# Side-chain choices in a minibinder against a HicB-like antitoxin

The target, a HicB-like antitoxin domain-containing protein from Lactobacillales, has the sequence: MVLYYAIFNPEGPQFNVSFPDLPELFTSGKNMTDALHMAKDALEGYLLWLEDENEPFPPTSEYDEISLSKGDLLIPIEANLEVARLKENTKMIKKTLTIPNYVNALAEKEGINFSQTLTEVLKEKLQIR

The starting design is a minibinder of 69 residues: QPRGILHIYVNAVKGVLSIVREQLRKNPKVKFVIVIVEKVSDKEYEEIKQVLVDFAKKNHQSIQIERRD

Predicted starting complex, target first:
């Protein structure tokens, strides 16, 4: 886990996102939840790019070393590079499973997508969001 | 250590050029821009791509566009 502070600059309902310790990295979000998501993805993608380029990670500033303009927010963003590296592989794999016949029949009747359901539950159990 | 490569993550067409223009103005040593487009529809992707391609041609700016689904 690696942590960098982001500056969230509000612009109407949107946020412009910058990283004081990563001056070449920028993103934005349509609201706070989206901006948090985009900031994490941007941070992880940028740090993986630095790794691939064999560049060191810049040192992190402490929260009280960062100057904020009026109205801006200082938000800590955590990167999980192991998970981020695994996510770069978008290849779908096939798993052969067995489930109770009655569960299968009811799930098919309801039109449940088995692969999507399995993936969502696994992500929840792995605490991947 | 900045390398003169700007990294911009977007998920919408709105405002993408304003971000690119502002950051290029603030960072005059930038020689290359990487725009990462996340989880958008095919229609939105084509809109973002067209906007960035046109900007790159008009301004003689090297822009790489990557799509992430």
């Amino acid at each position: 886990m690696v942590l960098y502070y982001a500056i969230f600059n509000p612009e109407g309902p949107q946020f412009n996102v910058s990283f004081p310790d990563l001056p070449e990295l920028f993103t934005s979000g349509k609201n706070m939840t989206d901006a948090l998501h985009m900031a994490k993805d941007a941070l992880e993608g940028y740090l993986l790019w630095l790794e691939d380029e064999n560049e060191p990670f810049p040192p992190t500033s402490e929260y009280d070393e960062i100057s904020l303009s009026k109205g801006d927010l200082l938000i800590p963003i955590e990167a999980n590079l192991e998970v981020a590296r695994l996510k770069e592989n978008t290849k779908m794999i096939k798993k052969t499973l067995t489930i109770p016949n009655y569960v299968n029949a009811l799930a098919e009747k309801e039109g449940i997508n088995f692969s999507q359901t399995l993936t969502e539950v696994l992500k929840e159990k792995l605490q991947i969001r | 250590q900045p390398r003169g490569i700007l990294h911009i993550y977007v998920n919408a067409v709105k405002g993408v050029l304003s971000i690119v223009r502002e950051q290029l103005r603030k960072n005059p040593k930038v020689k290359f821009v990487i725009v990462i487009v996340e989880k958008v529809s095919d229609k939105e992707y084509e809109e973002i791509k067209q906007v960035l391609v046109d900007f790159a041609k008009k301004n003689h700016q090297s822009i790489q566009i990557e799509r992430r689904d």

All structures and binding outcomes described here come from computational prediction, not from measurement.

The site centres on an exposed strand of the target. Strand 1 of the binder pairs with it through backbone hydrogen bonds to target Glu24, Phe26 and Thr27. Beside that strand, the target's helical surface offers both nonpolar side chains (Met38, Ala42, Tyr46, Trp49) and acidic ones (Asp34, Asp41). Each variant carries one mutation and is compared with the template, meaning the best design so far.

## The paired strand and the loop before it

With p.Tyr9Trp, predicted affinity decreases sharply. In the template, binder Tyr9 lies in strand 1, fitted against target Leu25, Asp41, Ala42 and Gly45 while its backbone bonds to Phe26 and Thr27. The variant has no reliable binding pose. The larger indole probably cannot fit this space without disturbing the strand pairing.

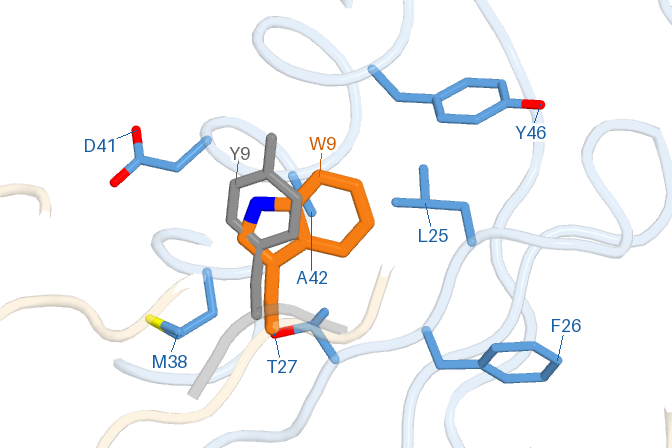
The p.Tyr9Trp variant is laid onto the template's pose, with the old side chain gray, the new one orange, and target residues including Leu25, Asp41 and Ala42 blue. The close-ups each come from a single predicted structure, whose polar contacts are dashed; some don't hold up in repeat predictions, and the text doesn't count them.

The mutation p.Leu6His comes out far behind in the prediction. Binder Leu6, also in strand 1, rests against target Glu24 and Phe26, whereas the histidine variant cannot be placed with confidence. A flat, polar imidazole is plausibly a poor substitute for leucine's hydrocarbon surface.

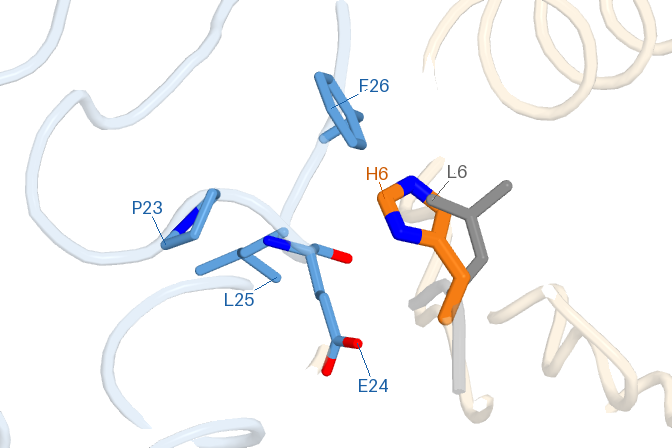
The p.Leu6His variant is overlaid on the template's pose beside target Pro23 to Phe26.

Predicted affinity decreases with p.Gly4Gln. Binder Gly4, in the loop before strand 1, makes a backbone hydrogen bond to target Glu24, and glutamine keeps no lasting contact. The pose shifts, binder Arg3 loses its own backbone bond to that glutamate, and binder Glu38 leaves target Met38. Glycine may permit a backbone shape that glutamine disfavors.

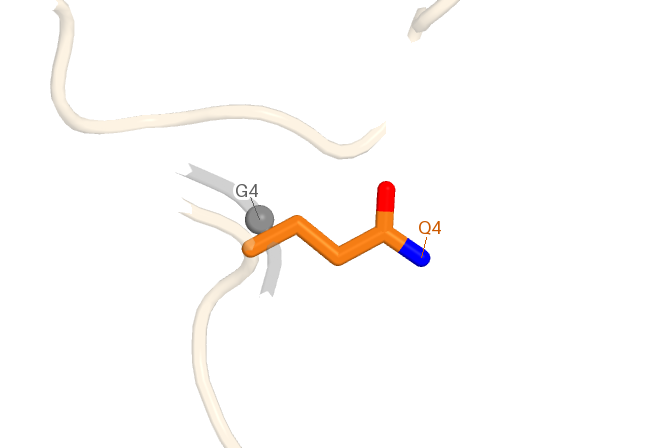
The site of p.Gly4Gln is shown with the template laid onto the new pose.

Back in strand 1, p.Leu6Met causes a large decrease in predicted affinity. Leucine's packing against target Glu24 and Phe26 gives way to an uncertain pose. Methionine is hydrophobic but unbranched and more flexible, which suggests that nonpolar character alone is insufficient here.

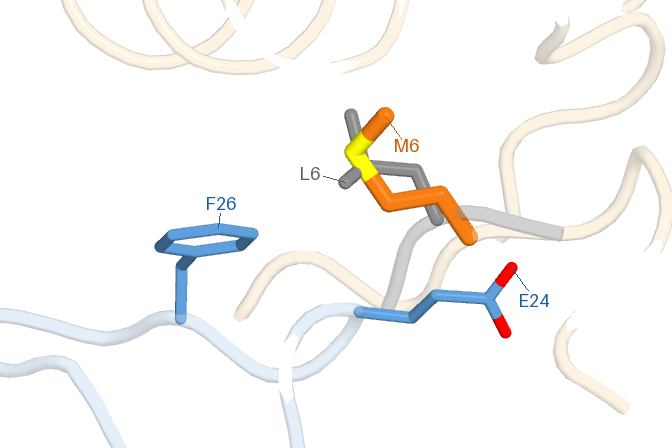
The p.Leu6Met variant is placed in the template's pose near target Glu24 and Phe26.

The variant p.His7Phe falls far behind in the prediction. Binder His7 pairs its backbone with target Glu24 and Phe26 and nestles among Leu25, Tyr46 and Trp49. With phenylalanine, no dependable complex emerges. Its ring is larger and lacks histidine's nitrogens, and either difference could matter.

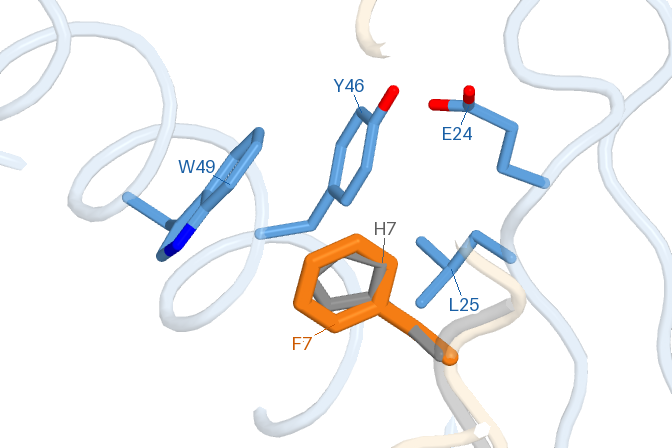
The mutation p.His7Phe is shown among target Glu24, Leu25, Tyr46 and Trp49.

Predicted affinity is essentially unchanged by p.Ile5Lys. Binder Ile5, in strand 1, only grazes target Glu24. Lysine, in a different pose, brushes target Gly45, Leu48, Trp49 and Glu88. Neither side chain appears to contribute much, and the template keeps isoleucine.

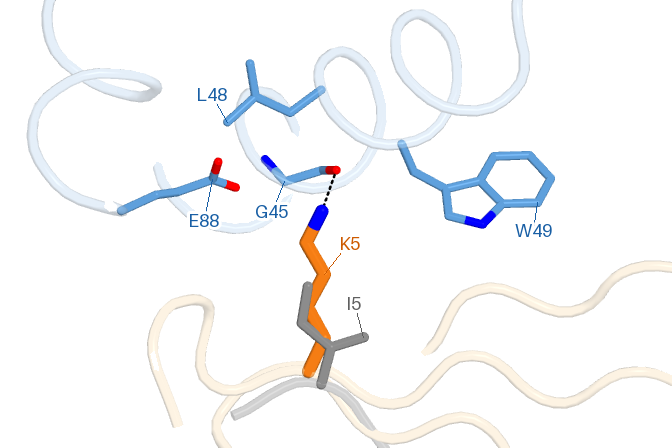
With the template laid onto the new pose, p.Ile5Lys appears near target Gly45, Leu48, Trp49 and Glu88.

For p.Tyr9Phe, predicted affinity decreases greatly. Only a hydroxyl is removed from the ring lying against target Leu25, Asp41 and Ala42, yet the pose becomes unreliable. Since tryptophan also fares badly, the site seems to need tyrosine's shape together with its polar tip. The hydrogen bonds seen at this position involve backbone, so the hydroxyl's exact role remains open.

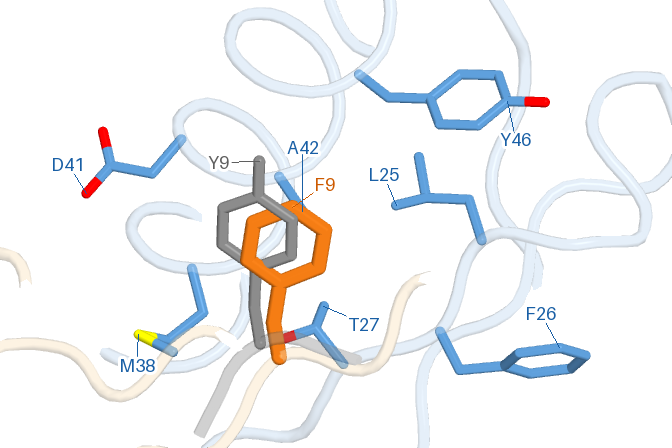
The p.Tyr9Phe variant is overlaid on the template's pose, with target Leu25, Asp41 and Ala42 among its neighbors.

The isomeric exchange p.Leu6Ile comes out far behind in the prediction. Where leucine lies on target Glu24 and Phe26, isoleucine yields no trustworthy placement. It has the same volume and generally suits strands, but branches closer to the backbone. Together with histidine and methionine, it points to a need for leucine's particular shape.

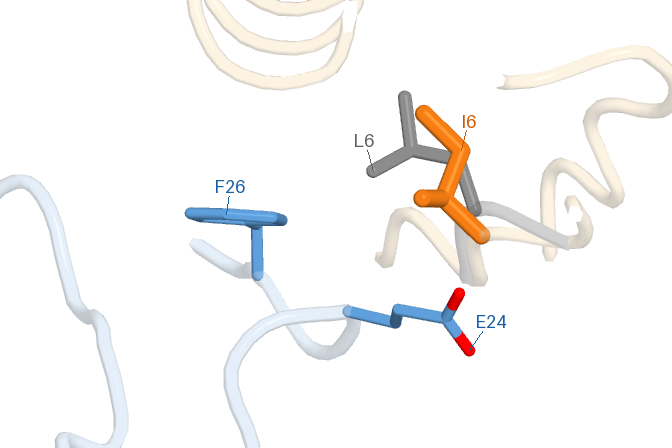
The p.Leu6Ile variant is set in the template's pose beside target Glu24 and Phe26.

## Facing the target's acidic helix

With p.Glu38Tyr, predicted affinity decreases steeply. Binder Glu38, in strand 2, touches target Met38 and Asp41, bringing like charges close together. Tyrosine would remove that repulsion, but the variant has no well-defined pose. Perhaps the bulky ring costs more than neutralizing the charge saves.

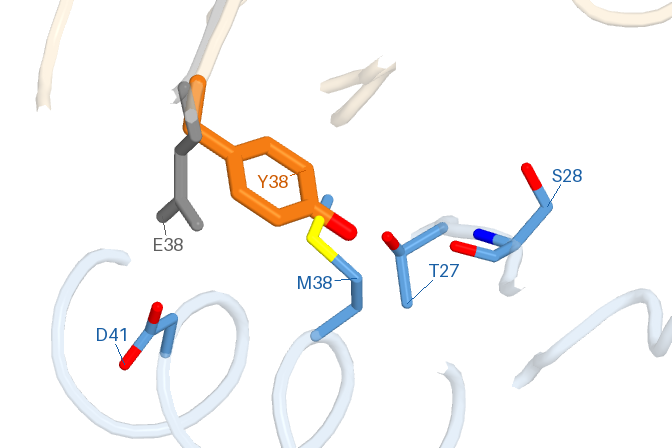
The p.Glu38Tyr variant is laid onto the template's pose near target Thr27, Ser28, Met38 and Asp41.

The loop mutation p.Asn11Lys comes out behind in the prediction. Binder Asn11 hydrogen-bonds to target Asp34 and leans on Met38. Lysine holds neither contact, and the binder sits differently. A positive charge might seem suited to an aspartate, but the short amide apparently has the better reach and geometry.

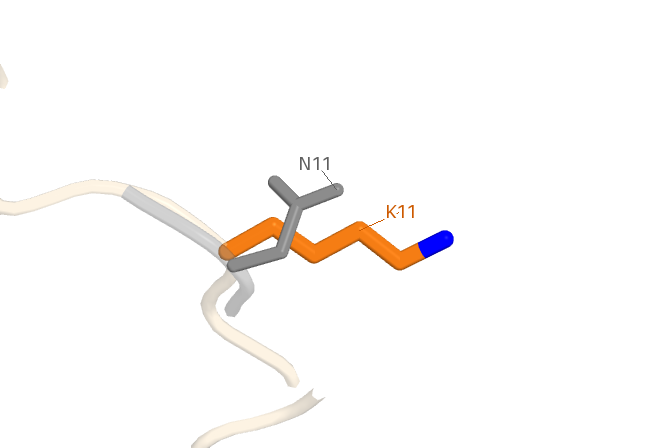
The site of p.Asn11Lys is shown with the template superimposed on the new pose.

Predicted affinity increases greatly with p.Lys39Arg. Binder Lys39, in the loop after strand 2, has no persistent partner, whereas arginine forms a salt bridge with target Asp41. Both are positive, so the gain probably comes from arginine's longer reach and its flat guanidinium, which pairs well with a carboxylate. This variant becomes the template.

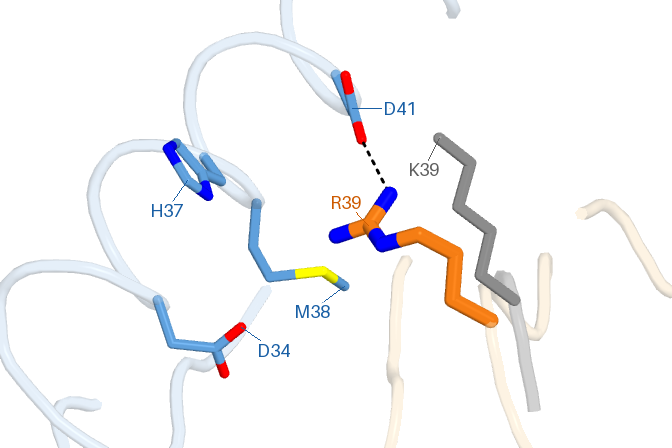
The mutation p.Lys39Arg is shown with target Asp34, His37, Met38 and Asp41.

## Beside target Tyr46 and Trp49

Against the new template, p.His7Val comes out far behind in the prediction. Valine preserves the strand pairing and still meets target Leu25, Tyr46 and Trp49. However, target Glu24 loses its backbone hydrogen bonds with binder Arg3 and Gly4 and its packing with Leu6. Binder Arg3 gains a salt bridge to that glutamate and binder Ile34 reaches target Trp49, evidently without compensating. A mutation can keep its own contacts while its neighbors lose theirs.

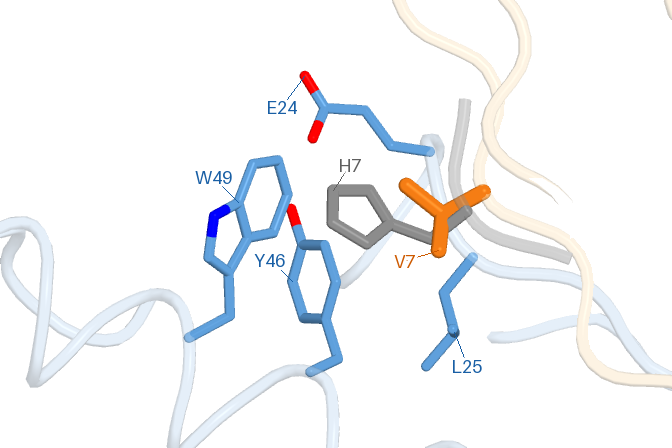
The mutation p.His7Val is drawn with target Glu24, Leu25, Tyr46 and Trp49.

With p.His7Leu, predicted affinity again decreases sharply. Leucine keeps the backbone pairing and touches target Leu25 and Tyr46, but not Trp49. Binder Arg3 again gains a salt bridge to target Glu24, while binder Gly4 and Leu6 lose their hold on it. Valine retains the tryptophan contact and still fares badly, so the likelier common explanation is that histidine helps seat the surrounding segment in a way that the nonpolar replacements do not.

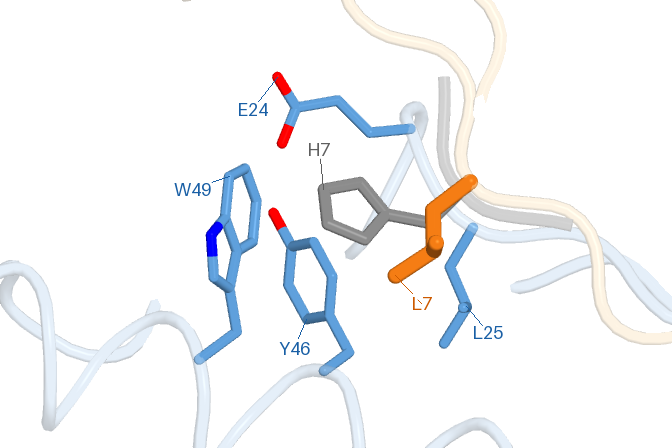
Target Glu24, Leu25, Tyr46 and Trp49 are shown around p.His7Leu.

## The binder's fold and the surface around target Phe26

The variant p.Phe32Leu comes out ahead in the prediction. Binder position 32 lies in strand 2, and neither residue there engages the target consistently, so contacts do not explain the gain. An effect on the binder's own packing is possible. Leu32 joins Arg39 in the template.

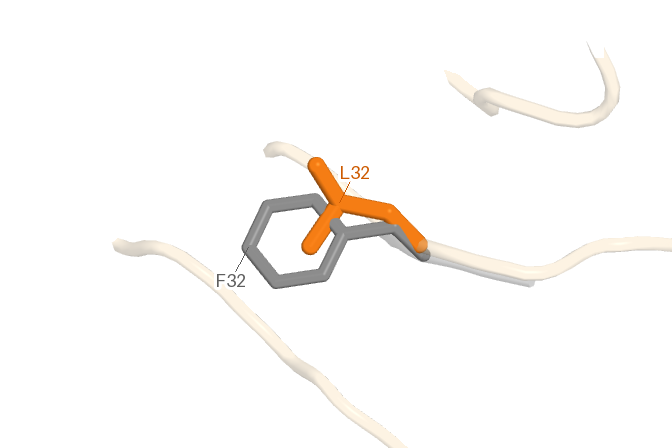
The site of p.Phe32Leu has no target residue near enough to be drawn.

Predicted affinity increases with p.Gln23Gly. Binder Gln23, in helix 1, lies against target Phe26, which glycine hardly reaches. Binder Ile19, a turn away, now packs against target Asn16, Phe26 and Thr27. Meanwhile binder Ile5 loses a backbone hydrogen bond to target Glu24, and binder His7 parts from target Leu25. Glycine usually destabilizes helices, but removing this side chain may let the helix settle closer to the target. Gly23 is carried forward.

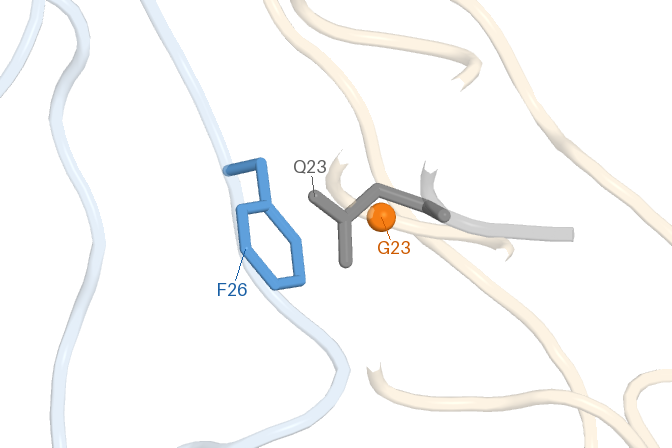
The mutation p.Gln23Gly is shown next to target Phe26.

## The rim of the interface

The charge reversal p.Lys14Glu leaves predicted affinity about level. Both the old and new side chains of this binder loop rest against target Gln14. That neutral partner presumably has little preference between the charges, and the template keeps lysine.

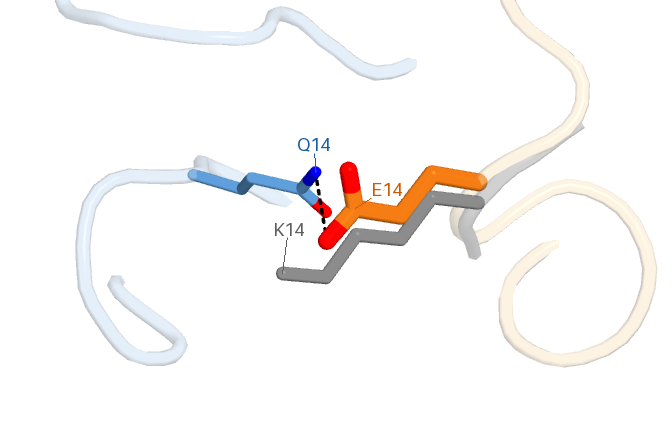
The mutation p.Lys14Glu is shown beside target Gln14.

In strand 3, p.Arg68Ala comes out roughly even in the prediction. Binder Arg68 has no stable contact with the target, and alanine merely skims target Lys91. There seems to be little to lose or gain here, and the mutation is not retained.

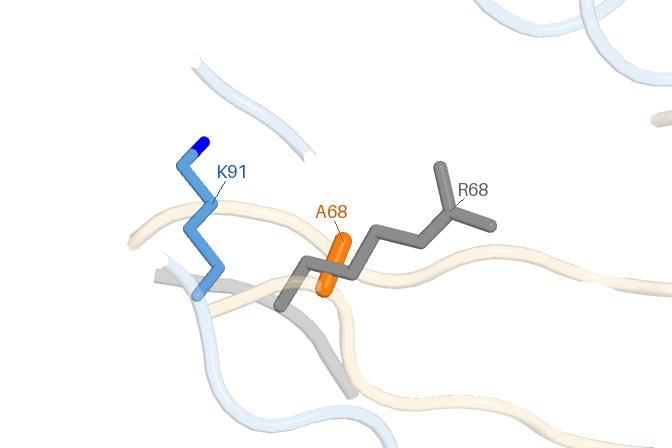
Target Lys91 is drawn near p.Arg68Ala.

Predicted affinity holds steady with p.Lys26Asn. Binder Lys26, in helix 1, touches target Phe26, and asparagine does likewise. The contact apparently needs neither lysine's charge nor its full length. The template stays as it is.

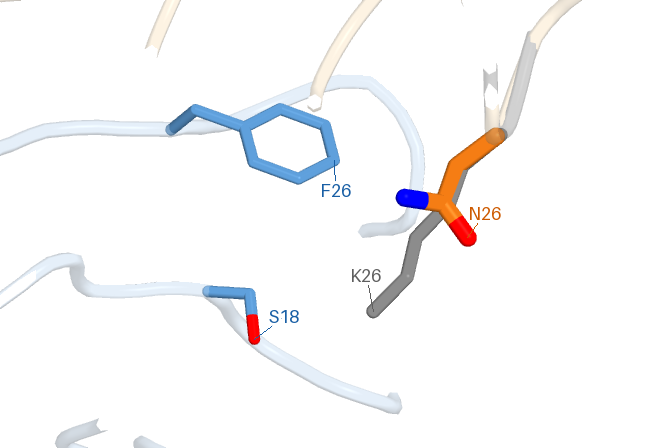
The mutation p.Lys26Asn appears with target Ser18 and Phe26.

With p.Asn27Tyr, predicted affinity decreases. Binder Asn27, in the loop after helix 1, hydrogen-bonds to the backbone of target Pro23. Tyrosine trades that bond for packing against target Pro23 and Phe26. Binder Ile19 also moves from target Phe26 and Thr27 to Ser28, while binder Tyr9 picks up target Gly45. The new packing seems not to repay the lost bond and the displaced isoleucine, and asparagine stays.

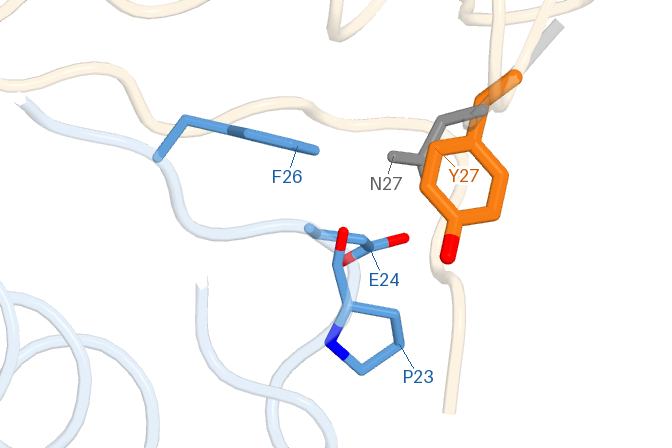
The mutation p.Asn27Tyr is shown with target Pro23, Glu24 and Phe26.

## The interface as a whole

The best design combines p.Gln23Gly, p.Phe32Leu and p.Lys39Arg. It comes out far ahead of the starting design in the prediction, with a confidently modelled interface.

Its sequence is: QPRGILHIYVNAVKGVLSIVREGLRKNPKVKLVIVIVERVSDKEYEEIKQVLVDFAKKNHQSIQIERRD

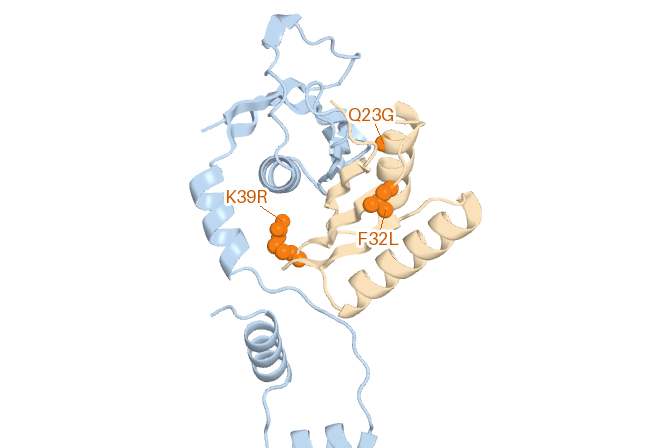
The whole final complex shows the target in pale blue and the binder in pale orange, with side chains that differ from the start as orange spheres.

The predictions favor a binder strand paired with the backbone of target Glu24 to Thr27 and carrying closely fitted side chains. Binder Leu6 lies on target Glu24 and Phe26, binder His7 meets target Tyr46 and Trp49, and binder Tyr9 fits against target Leu25, Asp41 and Ala42. Every replacement tried at these positions, even a conservative one, greatly decreases predicted affinity.

Around that strand, the predictions favor glycine at binder position 4 and short amides at positions 11 and 27, hydrogen-bonding to target Asp34 and the backbone of target Pro23 respectively. They prefer arginine at binder position 39 for a salt bridge with target Asp41, and glycine over glutamine at 23, with binder Ile19 packed against target Phe26. Leucine is preferred at binder position 32 for reasons the contacts leave unclear, while positions 5, 14, 26 and 68 each tolerate the substitution tried.

The changes to avoid, by these predictions, are reshaping binder Leu6, His7 or Tyr9, placing a bulky tyrosine at position 27 or 38, and exchanging the short hydrogen-bonding loop residues for longer ones.